The target was 8-oxo-dGTP diphosphatase from Spirochaetaceae.

Target sequence: MPKSVAGIIKKDQKFLLGKRKPGGSIGGKWEFPGGKVESKESLEDALKREFLEELDVEIEVNKFIVMKDFSTNGHKFKLYAFYIDLKSDNIKYNEHDKFDYFTIDEIKKLGDNFADSDKLLLEHL

Starting antibody Fv, numbered sequentially along each chain: VH: DVQLQQSGAELVRPGASVKLSCKASGYISNAYVMHWVKQTPVHGLEWIGAIYSYDGSTAYSQKFKGKATKTADKSSSTAYMELRSLTSEDSAVYYCTIFDLNKSAFVYWGQGTLVTVSS VL: DIVMTQSPKSMSMSVGERVTLSCKASENVDLDVSWYQQKPEQSPKLLIYGASTRHTGVPDRFTGSGSATDFTLTLSSVQAEDLADYYCGQSYDTPITFGAGTKLELK

In silico complex, binder last:
Amino acid sequence: MPKSVAGIIKKDQKFLLGKRKPGGSIGGKWEFPGGKVESKESLEDALKREFLEELDVEIEVNKFIVMKDFSTNGHKFKLYAFYIDLKSDNIKYNEHDKFDYFTIDEIKKLGDNFADSDKLLLEHL
Amino acid sequence: DVQLQQSGAELVRPGASVKLSCKASGYISNAYVMHWVKQTPVHGLEWIGAIYSYDGSTAYSQKFKGKATKTADKSSSTAYMELRSLTSEDSAVYYCTIFDLNKSAFVYWGQGTLVTVSS
Amino acid sequence: DIVMTQSPKSMSMSVGERVTLSCKASENVDLDVSWYQQKPEQSPKLLIYGASTRHTGVPDRFTGSGSATDFTLTLSSVQAEDLADYYCGQSYDTPITFGAGTKLELK
């Protein structure tokens, strides 16, 4: 089963999202940063690797939040969400055009501009 | 490693409720999730459900939805499962067990709690 | 629900024999199969996860193999202490489901 991880950063009732650069299936959409878990890679290591690759930042992985099954057009994967902390404010935009903090209500208003699989996480935040 | 110590055996009447406990001690990974499993000679091992520690949300097998309620006390590292409206079908050994998200397997098991519902 | 079918239901053998236990899933479960050993009066104990990876402390005479729907647990040389029930379980989809078990007995 394919697995993906999402890093949830909460600050003052707001959550960090990144807007993906154009291209691909989620290009231009806002998401909780993360990505696919590689073969023989732990969930924590996948999160650390994705944040280093995409934001060039080290993180501390905290509590597991939830796992959600996601299926679209016959493709199925498990999405694992963790609370995390950035170890630095100095982030880079390697895969995203923007980063910003959103309340849950603001995220819901993004509608189709928010990644479909990440919508499953909102009721647990 | 992790040790799971479960509460003692229960002898209960039909229609009553029982609350089982499971105390975790030792190293606890962020990738460990507490689950409950029922075992009977007739049905073997049956997954009851999981509790996710941060927000207290739970997943249940459809068979046990409404029968079992799971809670946790973070301060004492103790998980609880209440079984209600007991019948003879609920007589079983109940295990708490740790599911490792990375191994996708049950890596630690409590010693089990025997519940006997007298007919 | 994904049904896990184990065979044989029971098996008698002598110490030193090679044993193969079968576990078949009703649907593709990828590599998300684990094997558990349960000795009399004890709780289950993880042997194999990810279809073929031995858990820490499990003797190398235990070998798991398979993918998708067909899985096996092989004991290369059965020892007296291997007398137990053996269960496979899938964690690919909820509900998590187990086989009915195979009882390993001594002749």
């Amino acid at each position: 089963m394919p697995k993906s991880v999402a890093g949830i950063i909460k600050k003052d009732q707001k959550f960090l999202l990144g807007k993906r650069k154009p291209g691909g299936s989620i290009g231009g959409k806002w998401e909780f940063p993360g990505g696919k878990v590689e073969s023989k890679e732990s969930l924590e290591d996948a999160l650390k690797r994705e944040f280093l690759e995409e934001l060039d930042v080290e993180i501390e992985v905290n509590k597991f939040i939830v796992m959600k099954d996601f299926s679209t057009n016959g493709h199925k994967f498990k999405l694992y969400a963790f609370y995390i902390d950035l170890k630095s404010d100095n982030i880079k935009y390697n895969e995203h055009d923007k980063f910003d903090y959103f309340t849950i209500d603001e995220i819901k208003k993004l509608g189709d501009n928010f990644a479909d699989s990440d919508k499953l996480l909102l009721e647990h935040l | 490693d992790v040790q799971l110590q479960q509460s003692g055996a229960e002898l209960v009447r039909p229609g009553a409720s029982v609350k089982l406990s499971c105390k975790a001690s030792g190293y606890i990974s962020n990738a460990y999730v507490m689950h409950w499993v029922k075992q009977t000679p007739v049905h073997g091992l049956e997954w009851i459900g999981a509790i996710y520690s941060y927000d207290g949300s739970t997943a249940y097998s459809q068979k046990f939805k409404g029968k079992a309620t799971k809670t946790a006390d973070k301060s004492s590292s103790t998980a609880y499962m209440e079984l209600r409206s007991l019948t003879s079908e609920d007589s079983a050994v109940y295990y708490c067990t740790i599911f490792d998200l990375n191994k996708s397997a049950f890596v630690y098991w409590g010693q089990g709690t025997l519940v006997t519902v007298s007919s | 629900d994904i049904v896990m079918t184990q065979s044989p239901k029971s098996m008698s053998m002598s110490v030193g024999e090679r044993v193969t236990l079968s576990c078949k899933a009703s649907e593709n479960v990828d590599l998300d199969v684990s094997w558990y050993q349960q000795k009399p009066e004890q709780s289950p104990k993880l042997l194999i996860y990810g279809a073929s990876t031995r858990h820490t402390g499990v003797p190398d005479r235990f070998t798991g193999s398979g993918s998708a729907t067909d899985f096996t647990l092989t004991l290369s040389s059965v020892q007296a202490e291997d007398l137990a029930d053996y269960y496979c379980g899938q964690s690919y989809d909820t509900p998590i489901t187990f086989g009915a078990g195979t009882k390993l007995e001594l002749k």

All structures and binding effects here were model predictions, and experiments might show otherwise.

The first design combined heavy-chain S104R with light-chain Y92W. Ser104 had hydrogen-bonded to target Lys3, while Tyr92 lay against target Met1 and bonded through its backbone to Lys78. Modelled with the target, the variant seemed a much weaker binder and was discarded. It could not be placed reliably; arginine near a lysine, or the larger ring, may have been responsible.

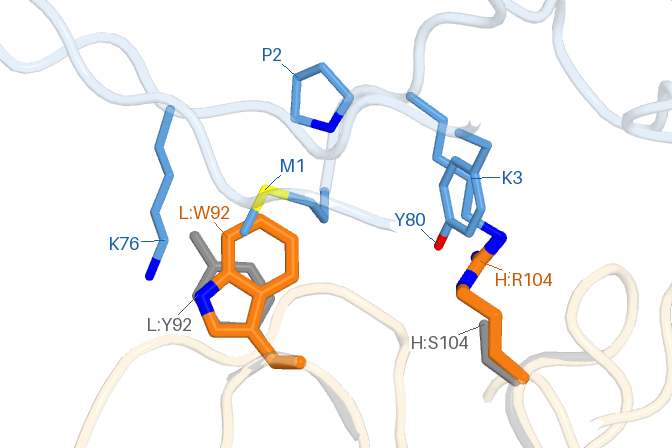
Light-chain Y92W and heavy-chain S104R overlaid on the parent pose near target Met1 and Lys3, with old side chains gray, new ones orange and target residues blue. Only one of the repeated predictions is pictured each time, with dashes for its possible hydrogen bonds; the text counts only contacts that most of the models share.

Next came heavy-chain Y54F and L101I. Tyr54 had rested against target Lys63 and Tyr83, and Leu101, in CDR-H3, against target Leu43, Phe64 and Tyr80. The pair appeared to hurt predicted binding and was dropped. Both replacements kept those partners and Ile101 added target Phe82, so the contacts did not explain the decline.

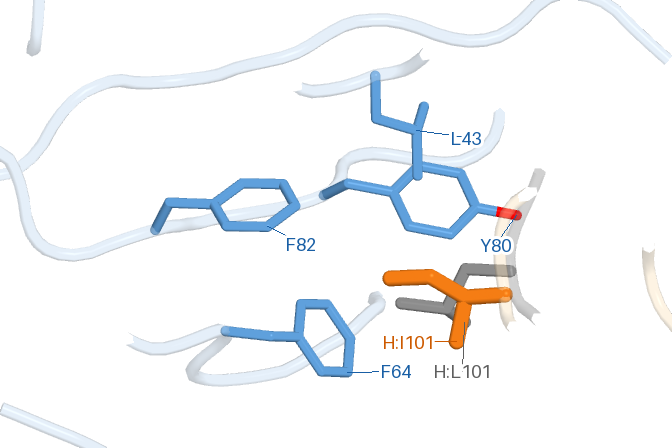
Heavy-chain L101I among target Leu43, Phe64, Tyr80 and Phe82.

Heavy-chain S104R, at the serine bonded to target Lys3, was then paired with light-chain D93S. Asp93 had formed a salt bridge with target Lys76, close to the like-charged target Asp69. This design was predicted to bind far less avidly than the parent sequence, which stayed. Again no dependable complex emerged, casting suspicion on the shared arginine, though losing the salt bridge could also have mattered.

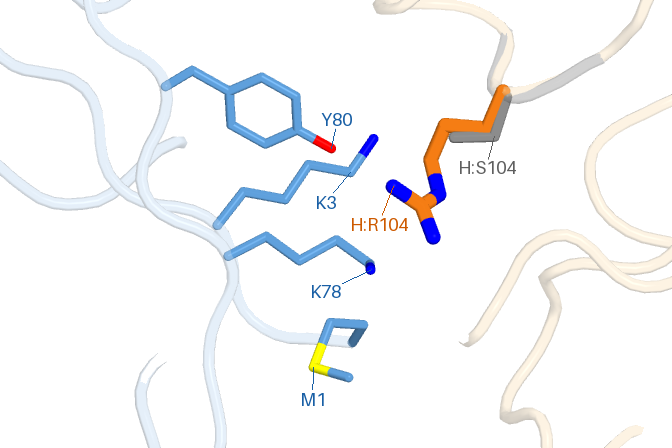
Heavy-chain S104R overlaid on the parent pose near target Lys3 and Tyr80.

Heavy-chain D55S and light-chain S91T altered residues that had only grazed target His124 and Lys78, respectively. Predicted binding improved greatly, and this became the parent sequence. Ser55 nestled against target Ile65 and hydrogen-bonded to its backbone, while Thr91 remained marginal. Heavy-chain Ser57 also settled against target His124, and the heavy-chain Leu101 backbone bonded to target Lys3. A neutral hydroxyl probably suited this approach to a target strand better than a carboxylate, which is costly to bury.

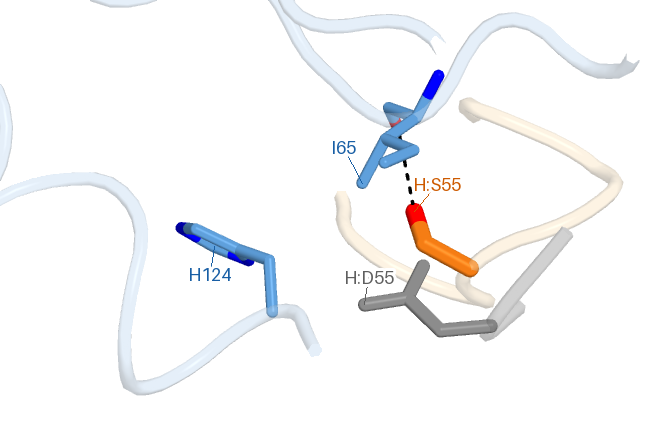
Heavy-chain D55S beside target Ile65 and His124.

The following design carried heavy-chain I28T and light-chain T94S. Ile28 had made no lasting contact, whereas Thr94 had hydrogen-bonded to target Asp69. The prediction was neither gain nor loss, and the parent sequence stood. Neither new residue held on to the target, suggesting that the bond to Asp69 was dispensable.

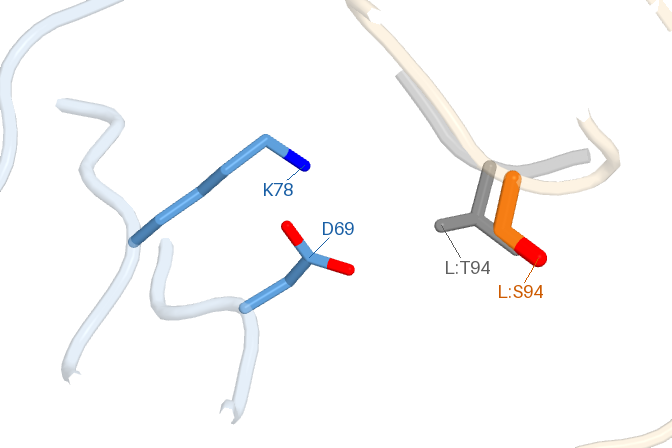
Light-chain T94S near target Asp69 and Lys78.

Heavy-chain V33I and Y52E changed two residues lying against target Phe64, with Tyr52 also covering target Val66. Were they adopted, recognition would be expected to deteriorate, so both were left behind. Ile33 still met Phe64, but Glu52 hardly reached the surface, and heavy-chain Ser55 and Ser57 slipped from target Ile65 and His124. A charged side chain was probably a poor cover for this hydrophobic patch.

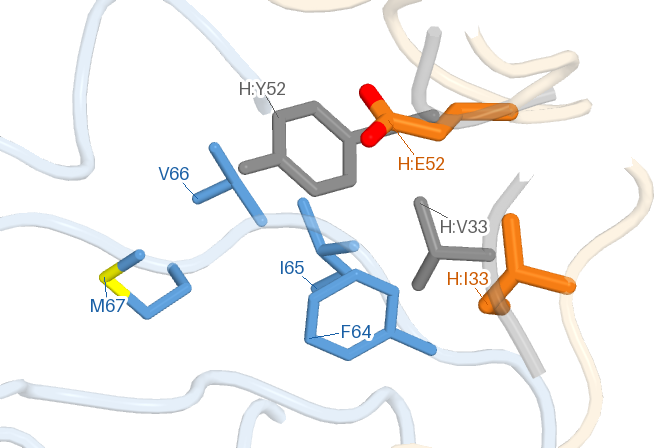
Heavy-chain Y52E and V33I near target Phe64, Ile65 and Val66.

Heavy-chain L101W was tried with light-chain D93R, replacing the leucine against target Leu43, Phe64 and Tyr80 and the aspartate paired with target Lys76. The modelled variant looked a far weaker binder and was set aside. Its placement was uncertain, but tryptophan could have crowded the patch, and arginine could have repelled Lys76.

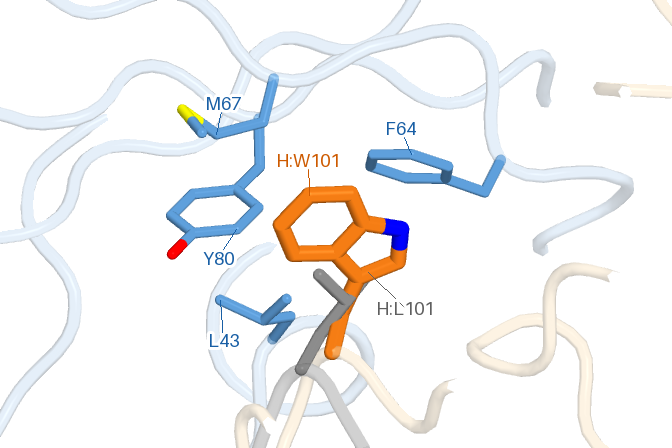
Heavy-chain L101W among target Leu43, Phe64, Met67 and Tyr80.

Heavy-chain L101I returned at that hydrophobic patch alongside heavy-chain N30V, whose asparagine had bonded to the backbone of target Asn62. Together they seemed not to matter for predicted binding, and neither was kept. Val30 touched target Glu44, Lys63, Phe64 and Phe82. Ile101 added Phe82, but both its backbone and heavy-chain Ser104 lacked the earlier bonds to target Lys3. Extra packing may have offset the lost hydrogen bonds.

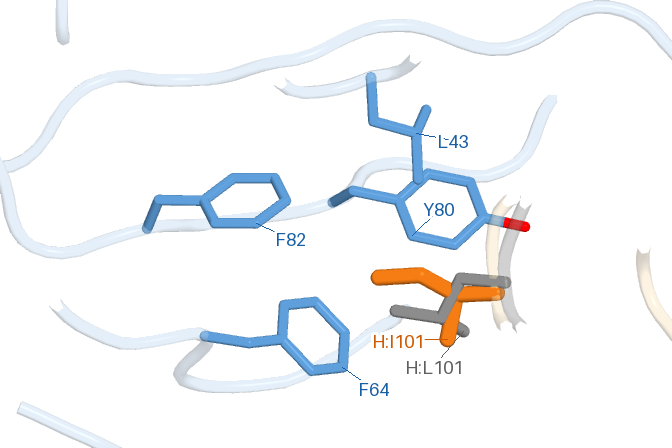
Heavy-chain L101I with target Leu43, Phe64, Tyr80 and Phe82.

Heavy-chain N102I came with light-chain D30L. Asn102 had touched target Ser42 and bonded to the backbone of target Leu43, while Asp30 bonded to the backbone of target Met1. The design was expected to bind much less avidly than the parent sequence and was dropped. No reliable arrangement was found, perhaps because hydrocarbon side chains cannot satisfy exposed backbone groups.

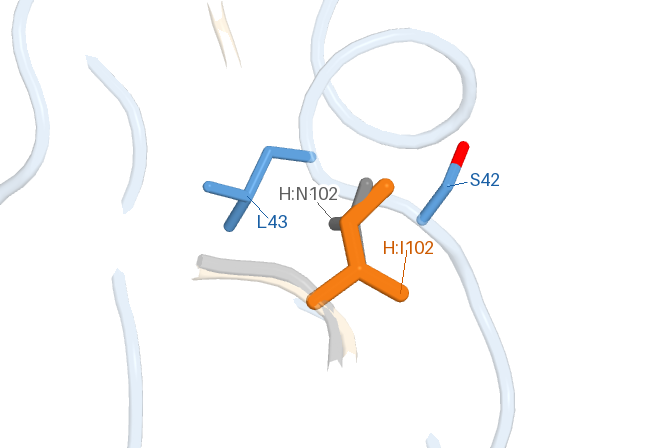
Heavy-chain N102I overlaid on the parent pose beside target Ser42 and Leu43.

Heavy-chain N30Y and Y52L replaced the asparagine bonded to target Asn62 and the ring over target Phe64 and Val66. Computed binding worsened, leaving the parent sequence in place. Tyr30 bonded to target Glu44 and touched Val61, Asn62 and Phe82, but Leu52 reached only Phe64. Heavy-chain Ser55 no longer nestled against target Ile65, and heavy-chain Ser57 left target His124. Loosening CDR-H2 plausibly outweighed the new contacts.

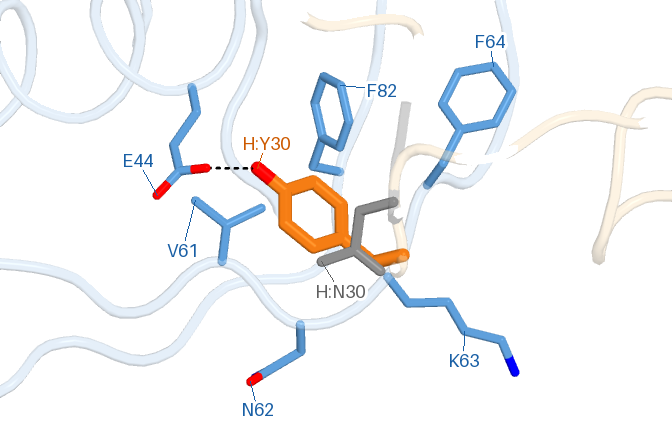
Heavy-chain N30Y near target Glu44, Val61, Asn62 and Phe82.

Heavy-chain S55D restored aspartate where serine had engaged target Ile65, and light-chain I96L changed a residue without stable contacts. The predicted loss was large, and the design was dropped. Leu96 stayed uninvolved, Asp55 merely brushed target His124, and the heavy chain lost its Ser57 packing and its bonds to target Lys3. Since light-chain Thr91 was still present, this pointed to Ser55 as the main source of the earlier gain, although I96L prevented a clean test.

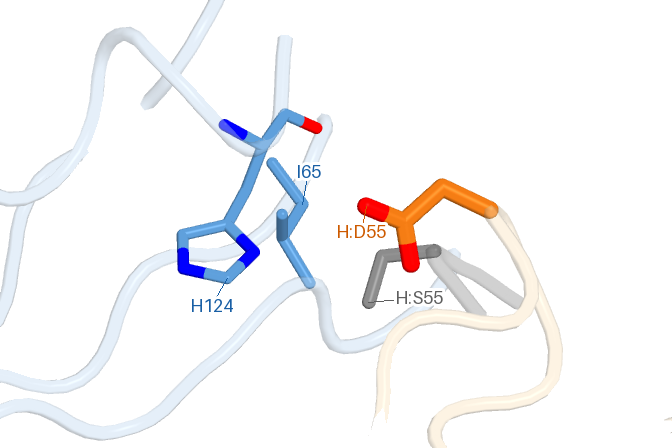
Heavy-chain S55D beside target Ile65 and His124.

Heavy-chain V33I and L101F enlarged two residues touching target Phe64, with Leu101 also meeting target Leu43 and Tyr80. With these mutations, recognition would be expected to deteriorate sharply, so neither was retained. The contacts offered no explanation, since they all survived and Phe101 added target Phe82. Crowding around Phe64 was one possibility.

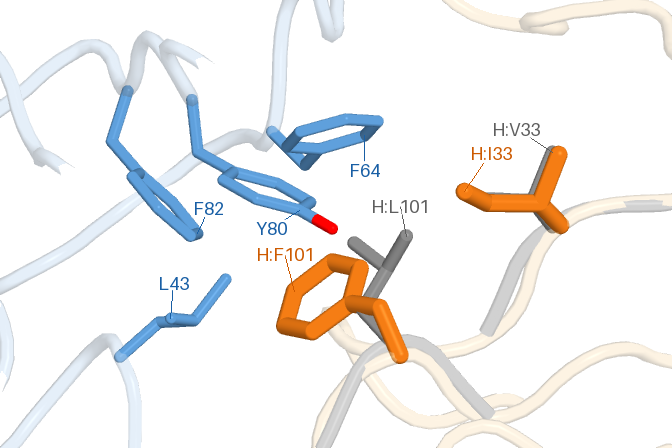
Heavy-chain L101F and V33I around target Leu43, Phe64, Tyr80 and Phe82.

Heavy-chain Y52F and light-chain T91A trimmed the tyrosine over target Phe64 and Val66 and the threonine skimming target Lys78. In the modelled complex the variant seemed a weaker binder, and the parent sequence stayed. Contacts were unchanged, leaving the cause unclear, though each mutation removed a hydroxyl.

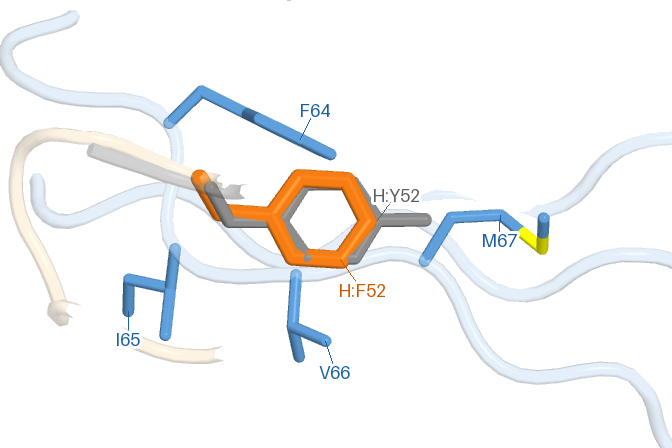
Heavy-chain Y52F beside target Phe64 and Val66.

Heavy-chain S57R and L101R replaced the serine bonded to target His124 and the leucine against target Leu43, Phe64 and Tyr80. They appeared to hurt predicted binding severely and were discarded. The complex could not be modelled with confidence. Burying a charge among hydrophobic residues was a likely cost, and Arg57 may also have been too long.

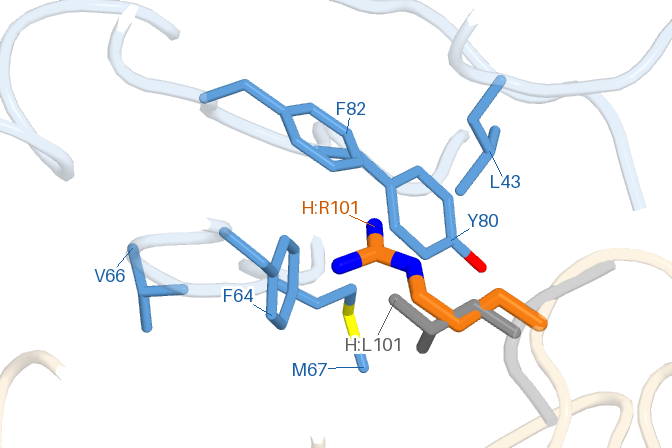
Heavy-chain L101R overlaid on the parent pose among target Leu43, Phe64 and Tyr80.

Heavy-chain N102F was joined by light-chain Y92F. Asn102 had engaged target Ser42 and Leu43, and Tyr92 target Met1 and Lys78. The design was predicted to bind far less avidly than the parent sequence and went no further. It had no trustworthy placement. As with N102I, losing a small polar side chain was a plausible cause, but the accompanying mutation could not be excluded.

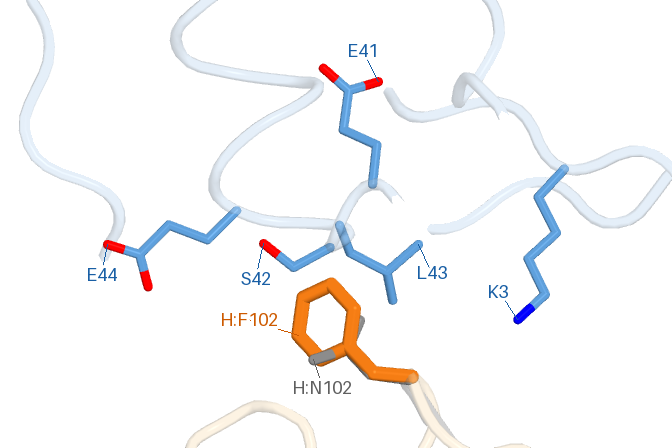
Heavy-chain N102F overlaid on the parent pose near target Ser42, Leu43 and Glu44.

Heavy-chain A31V and N102D changed an alanine with no persistent contact and the asparagine at target Ser42 and Leu43. Predicted binding improved, and both were kept. Val31 reached target Phe82, Asp102 preserved the asparagine's contacts, and heavy-chain Asn30 gained contact with target Lys63 and a bond to the Phe64 backbone. Valine may have extended the hydrophobic contact while aspartate retained a suitable size and polarity, but their contributions were not separated.

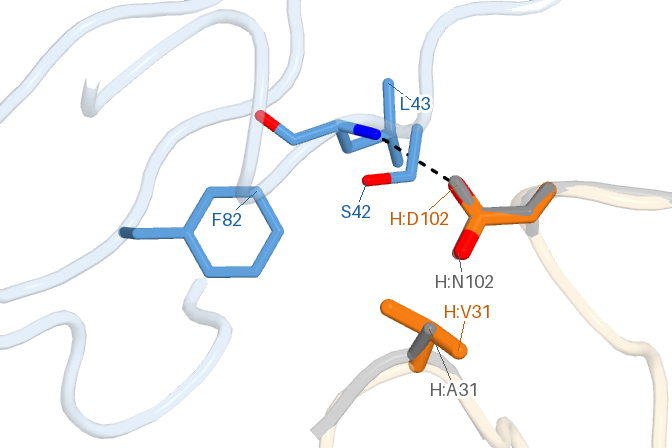
Heavy-chain N102D and A31V near target Ser42, Leu43 and Phe82.

That design was the best overall, carrying heavy-chain A31V, D55S and N102D and light-chain S91T. Its interface was modelled confidently, and it was predicted to bind far better than the starting antibody.

Final sequence: VH: DVQLQQSGAELVRPGASVKLSCKASGYISNVYVMHWVKQTPVHGLEWIGAIYSYSGSTAYSQKFKGKATKTADKSSSTAYMELRSLTSEDSAVYYCTIFDLDKSAFVYWGQGTLVTVSS VL: DIVMTQSPKSMSMSVGERVTLSCKASENVDLDVSWYQQKPEQSPKLLIYGASTRHTGVPDRFTGSGSATDFTLTLSSVQAEDLADYYCGQTYDTPITFGAGTKLELK

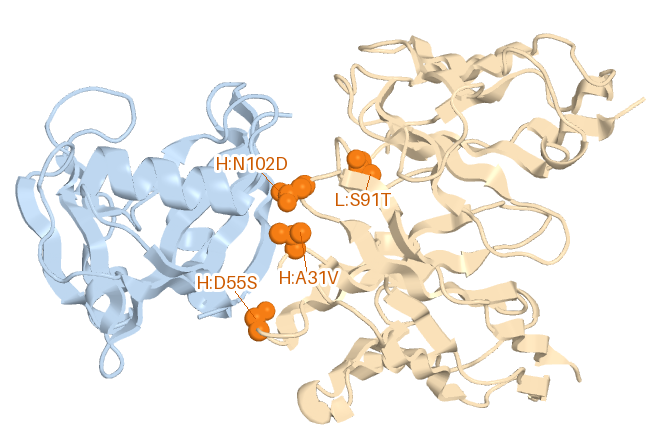
The whole final complex, with the target pale blue, the binder pale orange and side chains that differ from the start as orange spheres.

The predictions favored covering the target's hydrophobic patch of Leu43, Phe64, Val66, Tyr80 and Phe82 with heavy-chain Val31, Val33, Tyr52 and Leu101, while heavy-chain Tyr54 lay against target Lys63 and Tyr83. Around the patch they favored small polar heavy-chain residues: Ser55 at the target's Ile65 backbone, Ser57 at His124, Asn30 along the Asn62 and Phe64 backbone, Asp or Asn102 at the Leu43 backbone, and Ser104 at Lys3. On the light chain, they favored keeping Asp30 and Tyr92 at target Met1 and Asp93 opposite target Lys76.

Because mutations came in pairs, the warnings were inferences. The predictions disfavored aspartate at heavy-chain 55 most clearly, along with aromatic or charged residues at 101, hydrophobic ones at 102, arginine at 104 and every tested replacement of Tyr52. Touching more of the target was not enough to improve predicted binding.